# Refining a minibinder against a BPL/LPL domain protein

The target was a BPL/LPL catalytic domain-containing protein from Flavobacteriales. Its binding site lay near the start of the chain, where a β-strand, its flanking loops and a neighboring helix formed a continuous surface. The binder was a 79-residue miniprotein that met this surface mainly through its third strand, the loop before that strand, and its second helix.

Target sequence: MPPASSPIKHIKFSELPSTQAWAHANSAQWNPVGWTAITAGAQTEGRGSGGTHWADIPHSSLLMTLVSPALKWTASYVFVRHAQASLTVAEWLESRGYAVQLKWPNDLYLNGQKLGGFLTEAYWQGGTCTRWFLGIGINVTQAPEGCAWLQGLELDGMAEQLAALLASHLESPVGSDVLDRYASKLLGWRQLNRFRDRSTGETFAATPKFLSPDGRLGIQLEHGSVRWVGHKELEWLVG

Starting binder: MSEEDRREFYRRLRAFLPFLSEKYGVELEFMSENTVRIRRPGDKKFAEFQWADNFQLEDLEEIMEDVELAIRLYLKRFR

Folding the sequences together gives this model.
């Protein structure tokens, strides 16, 4: 019997330094049996993956952290859940006429420009993920220079719709095809791309062809060998 | 929820909110049937707490506790 969607509580702020940082700072408060969505109209210290800065134009973006109930997810399931969440958002946007793509592992693109991103963080006990935090930033009515936004979509109500859909999909068993579906939406998937090795600064060409359940990317170098990389090892040069 | 239960829900909640307003020095305003806005008088910044849209009368005490919690969380971020 499929589980019914859990009811979601929403706490909406006109402004926070970061919805993600605020969610972590208040971790003792979160419902062990249900999801909580924390949103802000503006963030003053927004964060991207890897400690990068997320910039937004006030009151023009979806800025949300979705906090899970108490969990018992293994490490291999954490990235698969991240992939599912990315798909849920991408498909919701596609159903509204926006042909979005993903950039591994955290970015959402529209028309070759960054539309938004995801930031997943987890609490662990003995190799088990006990609480999971999904940060979502999506430019809706405006965007910083060089970024895309969702022209024609209303920001009002977006958090409620996405949070409900995300909670429903993330509470369900994840389909065996999730990683293949996620990979099929990746910008540059199975095409020759350029990358930068973060440790050496060298750029090189490679084809992203494989994705492991733990989120590592398998890239095929021009001479045919495959290198398995994590996000912190490599910069995927958009181009 | 029955119409009678809905009337009782809001009768009790609307009686309770002024108590919280006085206790914490905040303004509380319904933005919808399941959303309350929290704001200190004169502040530009606010929070809103939204409970589940399928709520029932028996959820009232939990919702009242959650509103109070949301008020405390809102006030904490302005320190």
């Amino acid at each position: 019997m499929p589980p019914a969607s859990s009811p979601i509580k929403h706490i909406k702020f006109s402004e926070l330094p970061s919805t993600q940082a605020w969610a972590h700072a208040n971790s003792a408060q979160w419902n062990p049996v249900g999801w909580t969505a924390i949103t802000a109209g503006a963030q003053t210290e927004g964060r991207g993956s890897g400690g990068t800065h997320w910039a937004d134009i006030p009151h023009s973006s979806l800025l949300m952290t979705l906090v899970s109930p108490a969990l018992k997810w293994t490490a291999s399931y954490v990235f698969v859940r991240h992939a599912q969440a990315s798909l849920t958002v991408a498909e919701w946007l596609e159903s509204r006429g926006y042909a979005v793509q993903l950039k591994w592992p955290n970015d959402l693109y529209l028309n070759g420009q960054k539309l938004g991103g995801f930031l997943t963080e987890a609490y662990w006990q003995g190799g088990t993920c006990t609480r999971w935090f999904l940060g979502i930033g999506i430019n809706v009515t405006q965007a910083p220079e060089g970024c895309a936004w969702l022209q024609g979509l209303e920001l009002d109500g977006m958090a409620e719709q996405l949070a409900a859909l995300l909670a429903s999909h993330l509470e369900s068993p994840v389909g065996s095809d999730v990683l293949d579906r996620y990979a099929s939406k990746l910008l540059g998937w199975r095409q020759l791309n350029r990358f930068r090795d973060r440790s050496t600064g060298e750029t090189f060409a490679a084809t992203p062809k494989f994705l492991s359940p733990d989120g590592r990317l398998g890239i095929q170098l021009e001479h045919g060998s495959v290198r398995w990389v994590g996000h912190k090892e490599l910069e995927w040069l958009v181009g | 929820m029955s119409e009678e239960d809905r009337r009782e829900f809001y009768r009790r909640l609307r009686a309770f909110l002024p108590f919280l307003s006085e206790k914490y020095g905040v303004e509380l305003e319904f933005m919808s049937e399941n959303t309350v806005r929290i704001r200190r008088p004169g502040d530009k910044k606010f929070a809103e707490f939204q409970w589940a849209d399928n709520f029932q009368l028996e959820d009232l005490e939990e919702i009242m506790e959650d509103v109070e919690l949301a008020i405390r969380l809102y006030l904490k971020r302005f320190r």

All structures and effects on binding described here came from computational prediction, and none was measured in a laboratory. Each mutant was built on the baseline, meaning the best design up to that point, and compared with it. Replacements always refer to the binder.

## 1. Q50D, L69Y and R77Y

Binder Q50, in strand 3, formed a backbone hydrogen bond with target H10. In helix 2, L69 grazed target Q29 and R77 rested against target F13.

The mutant's predicted interaction was far weaker than the baseline's. The model could not place it reliably on the target, so there were no new contacts to interpret. Aspartate tends to be a poor strand former and may have unsettled the backbone pairing, but either tyrosine could also have been responsible.

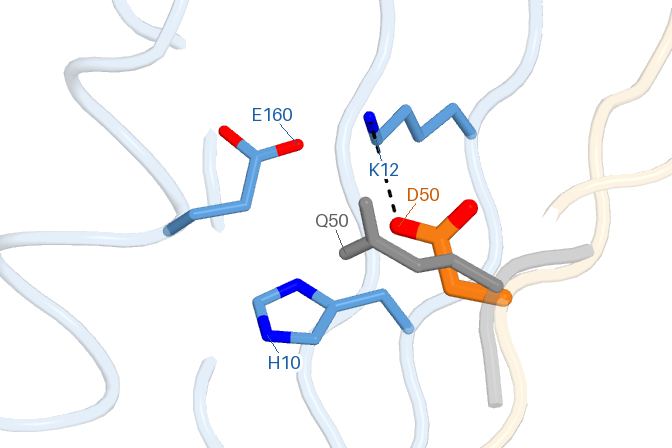
Q50D is shown near target H10, K12 and E160, with the old side chain in gray, the new one in orange and target residues in blue. These views use one predicted model apiece and draw its polar contacts as dashes; the text goes by what most predictions agree on, which may be fewer bonds.

## 2. E48Y and E62W

The starting design remained the baseline. Its E48, in strand 3, paired through the backbone with target K12, while E62, in helix 2, formed a salt bridge with target K9.

Judged against the baseline, the two replacements greatly diminished predicted binding, and no dependable docking emerged. Tryptophan could not reproduce the salt bridge. Together the aromatic rings removed two negative charges near a target strand bearing two lysines, which may have weakened the attraction.

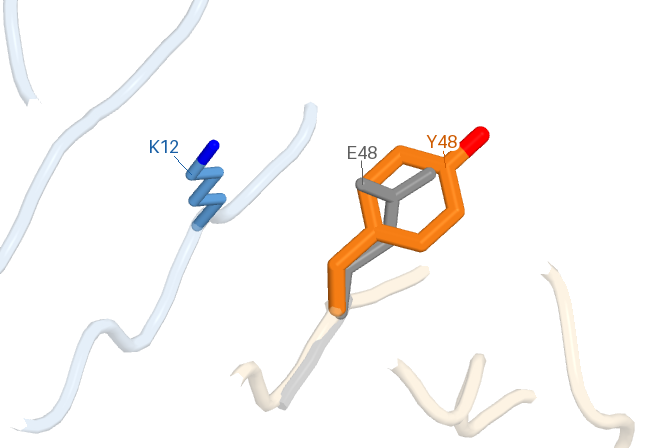
E48Y is shown beside target K12.

## 3. F46R and E48K

Binder F46, in the loop before strand 3, lay against target S14 and hydrogen-bonded to it through the backbone. E48 continued the backbone pairing at target K12.

Computed scoring placed this mutant far below the baseline, with its position on the target unresolved. Both replacements brought positive charge toward the lysine-bearing strand, so repulsion was a plausible cause, as was the loss of the phenyl ring.

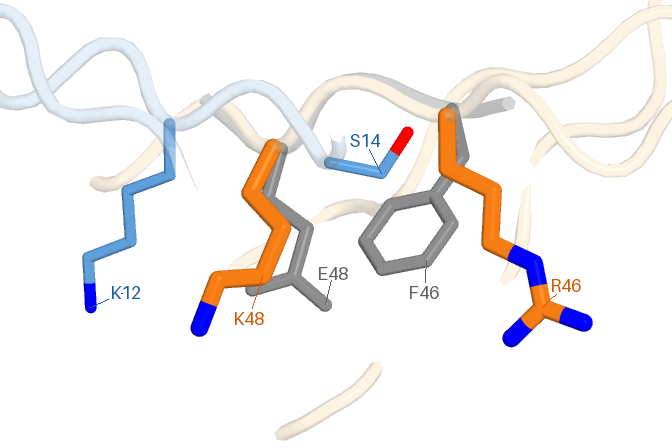
F46R and E48K are shown with target K12 and S14, with the mutant laid onto the earlier design's pose.

## 4. E48M and E62R

This mutant again replaced the two binder glutamates, E48 opposite target K12 and E62 bridged to target K9.

The pair was likely a large setback, and the model found no trustworthy arrangement for the complex. Arginine would have put like charges where the salt bridge had been. Aromatic, positive and aliphatic residues at position 48 had now all appeared in losing mutants. That suggested the acid was useful, although it was never replaced alone.

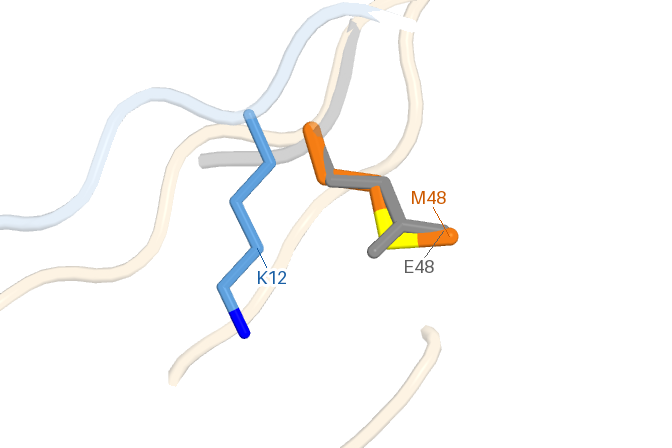
E48M is shown beside target K12.

## 5. K45T, Q50Y and L73M

Binder K45, a loop residue, formed a salt bridge with target E15. Q50 paired with target H10, and L73, in helix 2, leaned on target W22.

The computed verdict was a heavy loss, again without a reliable binding geometry. Threonine was too short and lacked the charge to stand in for lysine, so the bridge was probably forfeited. The effects of the bulkier tyrosine and more flexible methionine could not be separated from that.

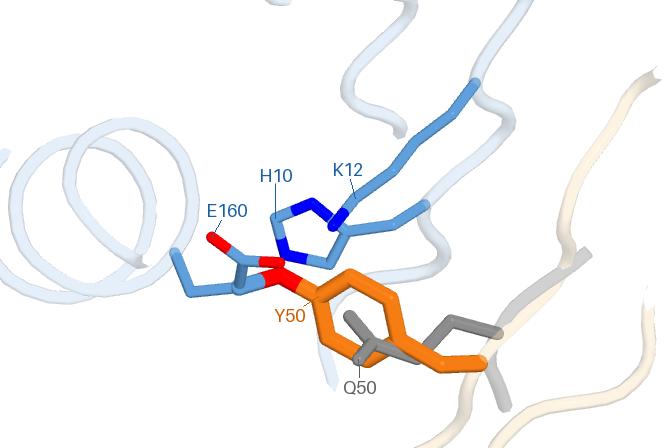
Q50Y is shown near target H10, K12 and E160.

## 6. F46H, K76H and R77W

Binder F46 sat against target S14. Near the end of helix 2, K76 hydrogen-bonded to target N26 and R77 contacted target F13.

Benchmarked against the baseline, the mutant ranked far lower for predicted binding. Its placement was too uncertain to reveal contacts. Histidine may have lacked the reach of lysine, and tryptophan may have crowded target F13, but neither idea was tested separately.

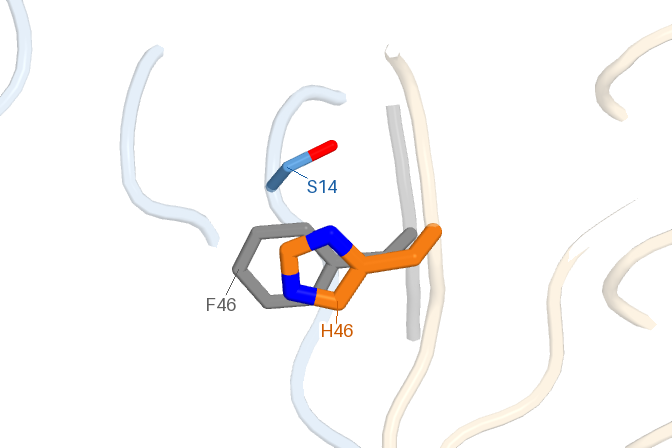
F46H is shown beside target S14.

## 7. D43S, L73F and K76Q

The baseline was still the starting design. Its loop residue D43 had no persistent contact with the target, L73 touched target W22, and K76 hydrogen-bonded to target N26.

The modelled interaction gained strength, and this mutant became the baseline. F73 spread across target I11, W22, N26 and Q29, whereas Q76 only brushed N26 and S43 stayed clear of the target. Elsewhere, binder K45 settled against target E15, and R77 gained a salt bridge to E15 and contact with target P17. The broader footprint of phenylalanine was a tempting explanation, but with three simultaneous replacements none could yet take the credit.

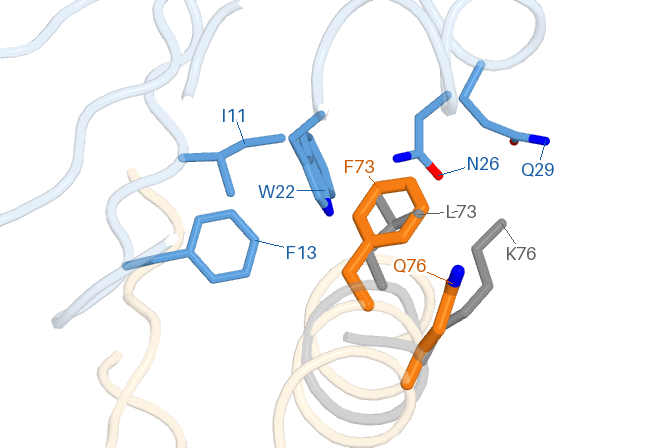
L73F and K76Q are shown with target I11, F13, W22, N26 and Q29.

## 8. A47G and L69F

In the new baseline, the methyl group of binder A47, in strand 3, rested on target F13. L69 lay against target Q29.

Relative to that baseline, the replacements sharply reduced predicted binding. G47 made only glancing contact with target K12 and F13, and F69 had no lasting contact at all. Binder Q76 and R77 both picked up target W22, evidently without compensating. Glycine probably cost both packing and strand rigidity, while the larger ring at position 69 did not take over the role of leucine.

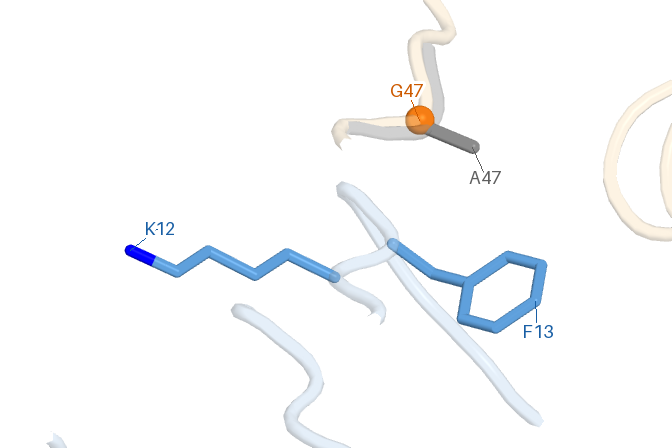
A47G is shown near target K12 and F13.

## 9. F73L and Q76K

These replacements restored two original helix residues while keeping S43. Binder F73 had covered target I11, W22, N26 and Q29, and Q76 had only just reached N26.

Computed scoring put the mutant above the baseline, so it was carried forward. L73 contacted target W22, N26 and W30, while K76 regained its hydrogen bond to N26 and lay along W22. Binder R77 also reached W22, although Q50 lost its packing with target H10. Lysine probably suited this spot because it offered both a nonpolar stem for the ring and a donor for the asparagine.

The new baseline differed from the start only by D43S, which isolated that replacement as a predicted gain and suggested that the F73 and Q76 pair had been a handicap. Because S43 had no persistent target contact, the contacts did not explain its benefit.

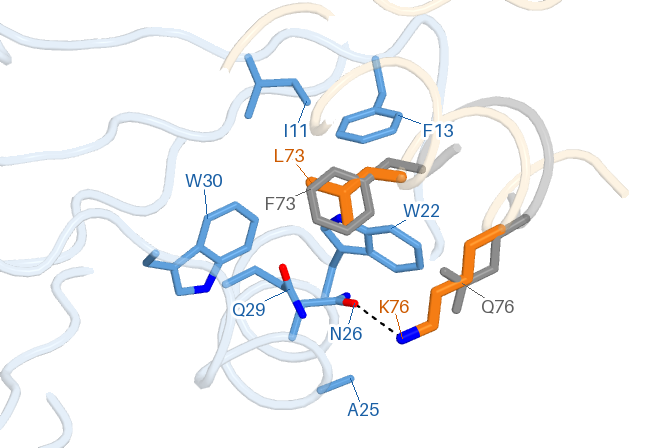
F73L and Q76K are shown with target I11, F13, W22, A25, N26, Q29 and W30.

## 10. F46W, A47E and A52L

Binder F46 and A47 contacted target S14 and F13, respectively. A52, in the loop after strand 3, touched target P7.

The combination was likely a major setback, and the model could not settle on a bound arrangement. All three side chains had grown, which may have obstructed the close approach of the paired strands. Glutamate also placed a charge where a methyl group had met an aromatic ring.

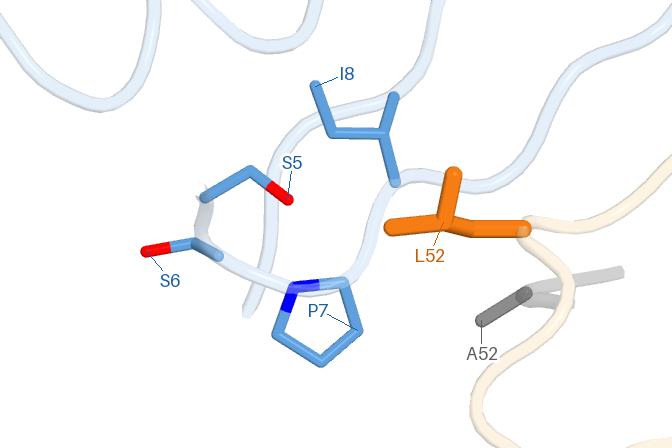
A52L is shown near target S5, S6, P7 and I8, with the mutant laid onto the earlier design's pose.

## 11. A52L and L69H

The D43S design remained the baseline, with binder A52 against target P7 and L69 against target Q29.

The prediction returned a large loss. L52 no longer held contact with the target, H69 merely skimmed Q29, and binder K76 and R77 both lost target W22. The helix may have shifted its seating. Tyrosine, phenylalanine and histidine at position 69 had now each featured in a much lower-ranked mutant, hinting that leucine fitted better than a flat ring.

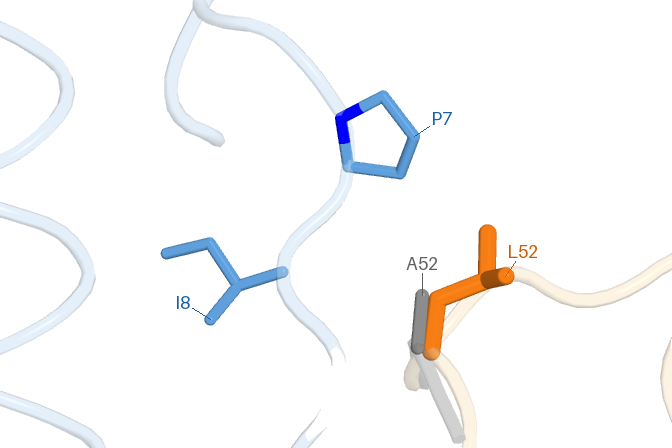
A52L is shown near target P7 and I8.

## 12. F46L, K76L and R77M

Binder F46 engaged target S14, and K76 engaged target W22 and N26. R77 touched target F13, L16, P17 and W22 and formed a salt bridge with E15.

Compared with the baseline, the mutant ranked much lower for predicted binding. L46 preserved the S14 contacts, but L76 lost the hydrogen bond and scarcely reached N26. M77 kept F13, L16 and P17 while giving up W22 and the salt bridge. Binder L73 also lost target N26, although Q50 regained packing with target H10. The weakened hold on the target helix was a plausible cause.

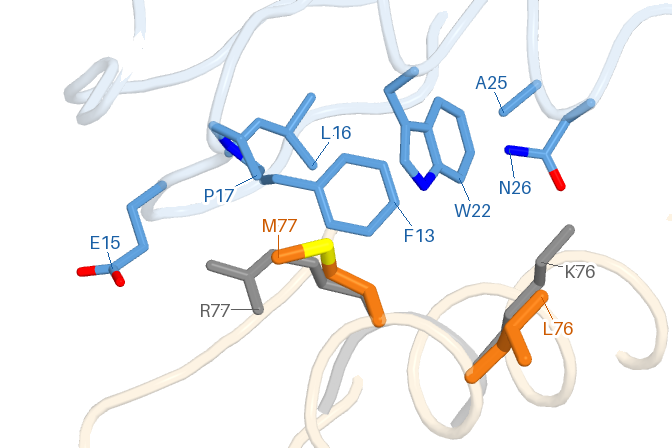
R77M and K76L are shown with target F13, E15, L16, P17, W22, A25 and N26.

## 13. E62D, A70R and L73F

All three positions lay in binder helix 2. E62 bridged to target K9, A70 made no consistent contact, and L73 sat against target W22, N26 and W30.

The predicted interaction lost strength, and the binder adopted a different pose. D62 formed a salt bridge with target R47, R70 formed one with target E121, and F73 met target A21, H24 and A25. These contacts belonged to another binding mode rather than adding to the original one. The shorter acid may have held K9 less well, or the new arginine may have favored the alternative site.

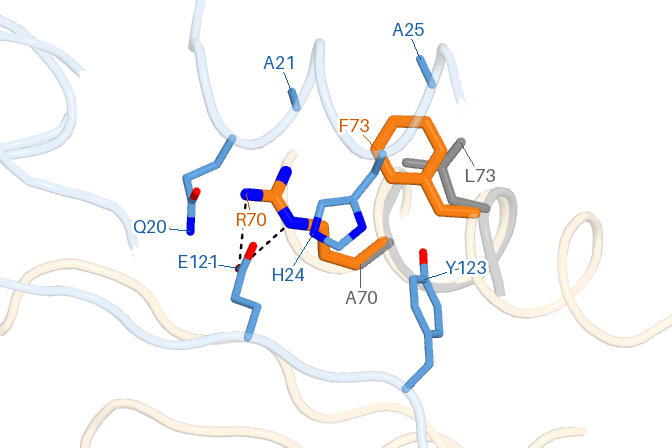
L73F and A70R are shown with target Q20, A21, H24, A25, E121 and Y123, with the old binder laid onto the new pose.

## 14. F49M and R77A

In the baseline, still the D43S design, binder F49 in strand 3 lay against target K9. R77 spanned target F13, L16, P17 and W22 and bridged to E15.

Judged against the baseline, the pair improved predicted binding and was retained. M49 kept the K9 contact, and A77 touched only F13 and W22. Meanwhile, binder Q50 gained packing with target H10 and hydrogen bonds to target K12 and E160.

The salt bridge from position 77 was therefore dispensable in this setting. Smaller or more adaptable side chains may have let the binder seat more closely, consistent with the poor predictions for mutants carrying tyrosine, tryptophan or methionine at 77. Neither replacement was isolated, so the credit belonged to the pair.

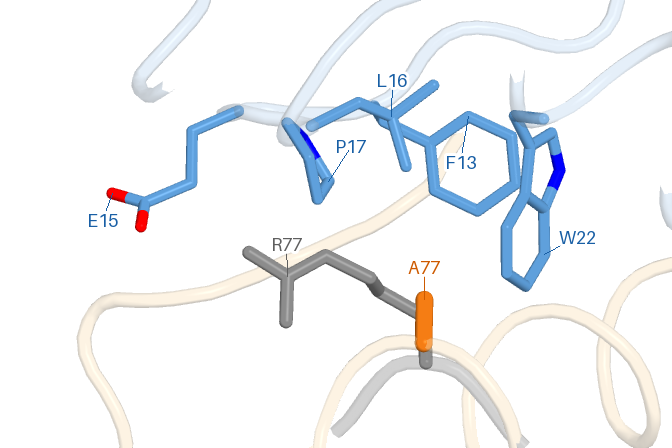
R77A is shown with target F13, E15, L16, P17 and W22.

## 15. F46Y and K76Y

In the updated baseline, binder F46 still engaged target S14, and K76 lay along target W22 while hydrogen-bonding to N26.

Computed scoring left this mutant below the baseline, and it was set aside. Y46 preserved the S14 interactions, but Y76 only grazed W22 and N26. The lost lysine contacts were the likelier cause, echoing the weak contacts of glutamine and leucine there, although a cost from Y46 could not be excluded.

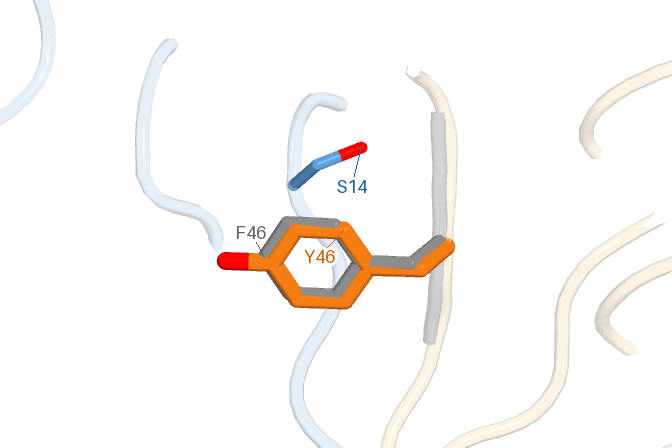
F46Y is shown beside target S14.

## The resulting design

The best design was mutant 14, carrying D43S, F49M and R77A. It ranked far above the start for predicted binding, and its interface was modelled with confidence.

Final binder: MSEEDRREFYRRLRAFLPFLSEKYGVELEFMSENTVRIRRPGSKKFAEMQWADNFQLEDLEEIMEDVELAIRLYLKAFR

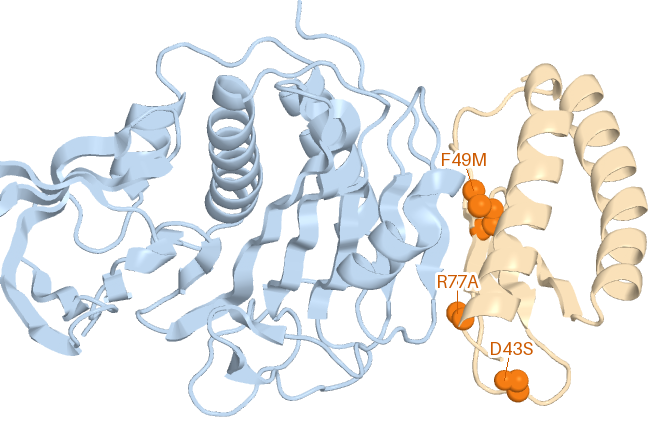
The final complex is shown with the target in pale blue, the binder in pale orange and the side chains that differ from the start as orange spheres.

## What this target wanted from a binder

The predictions favored a binder whose backbone at positions 46, 48 and 50 paired with target S14, K12 and H10. Along that segment, the best design kept phenylalanine at 46, small alanines at 47 and 52 against target F13 and P7, and methionine at 49 against target K9. Glutamine at 50 added hydrogen bonds to target K12 and E160. Complementary charges flanked the pairing: binder E62 and D66 met target K9, K45 met target E15, and E48 lay opposite target K12.

On the binder helix, the predictions favored leucine at 69 against target Q29, leucine at 73 against target W22, N26 and W30, and lysine at 76 to reach both W22 and N26. Alanine sufficed at 77 between target F13 and W22, with binder F78 also touching target F13 and E15. Away from direct contact, serine was preferred to aspartate at 43.

The predictions disfavored removing or reversing the acids facing the target's lysines, replacing the alanines at 47 and 52, putting rings at 69 or 77, and giving up lysine at 76. Because those replacements were made in combination, they were warnings rather than established rules for single positions.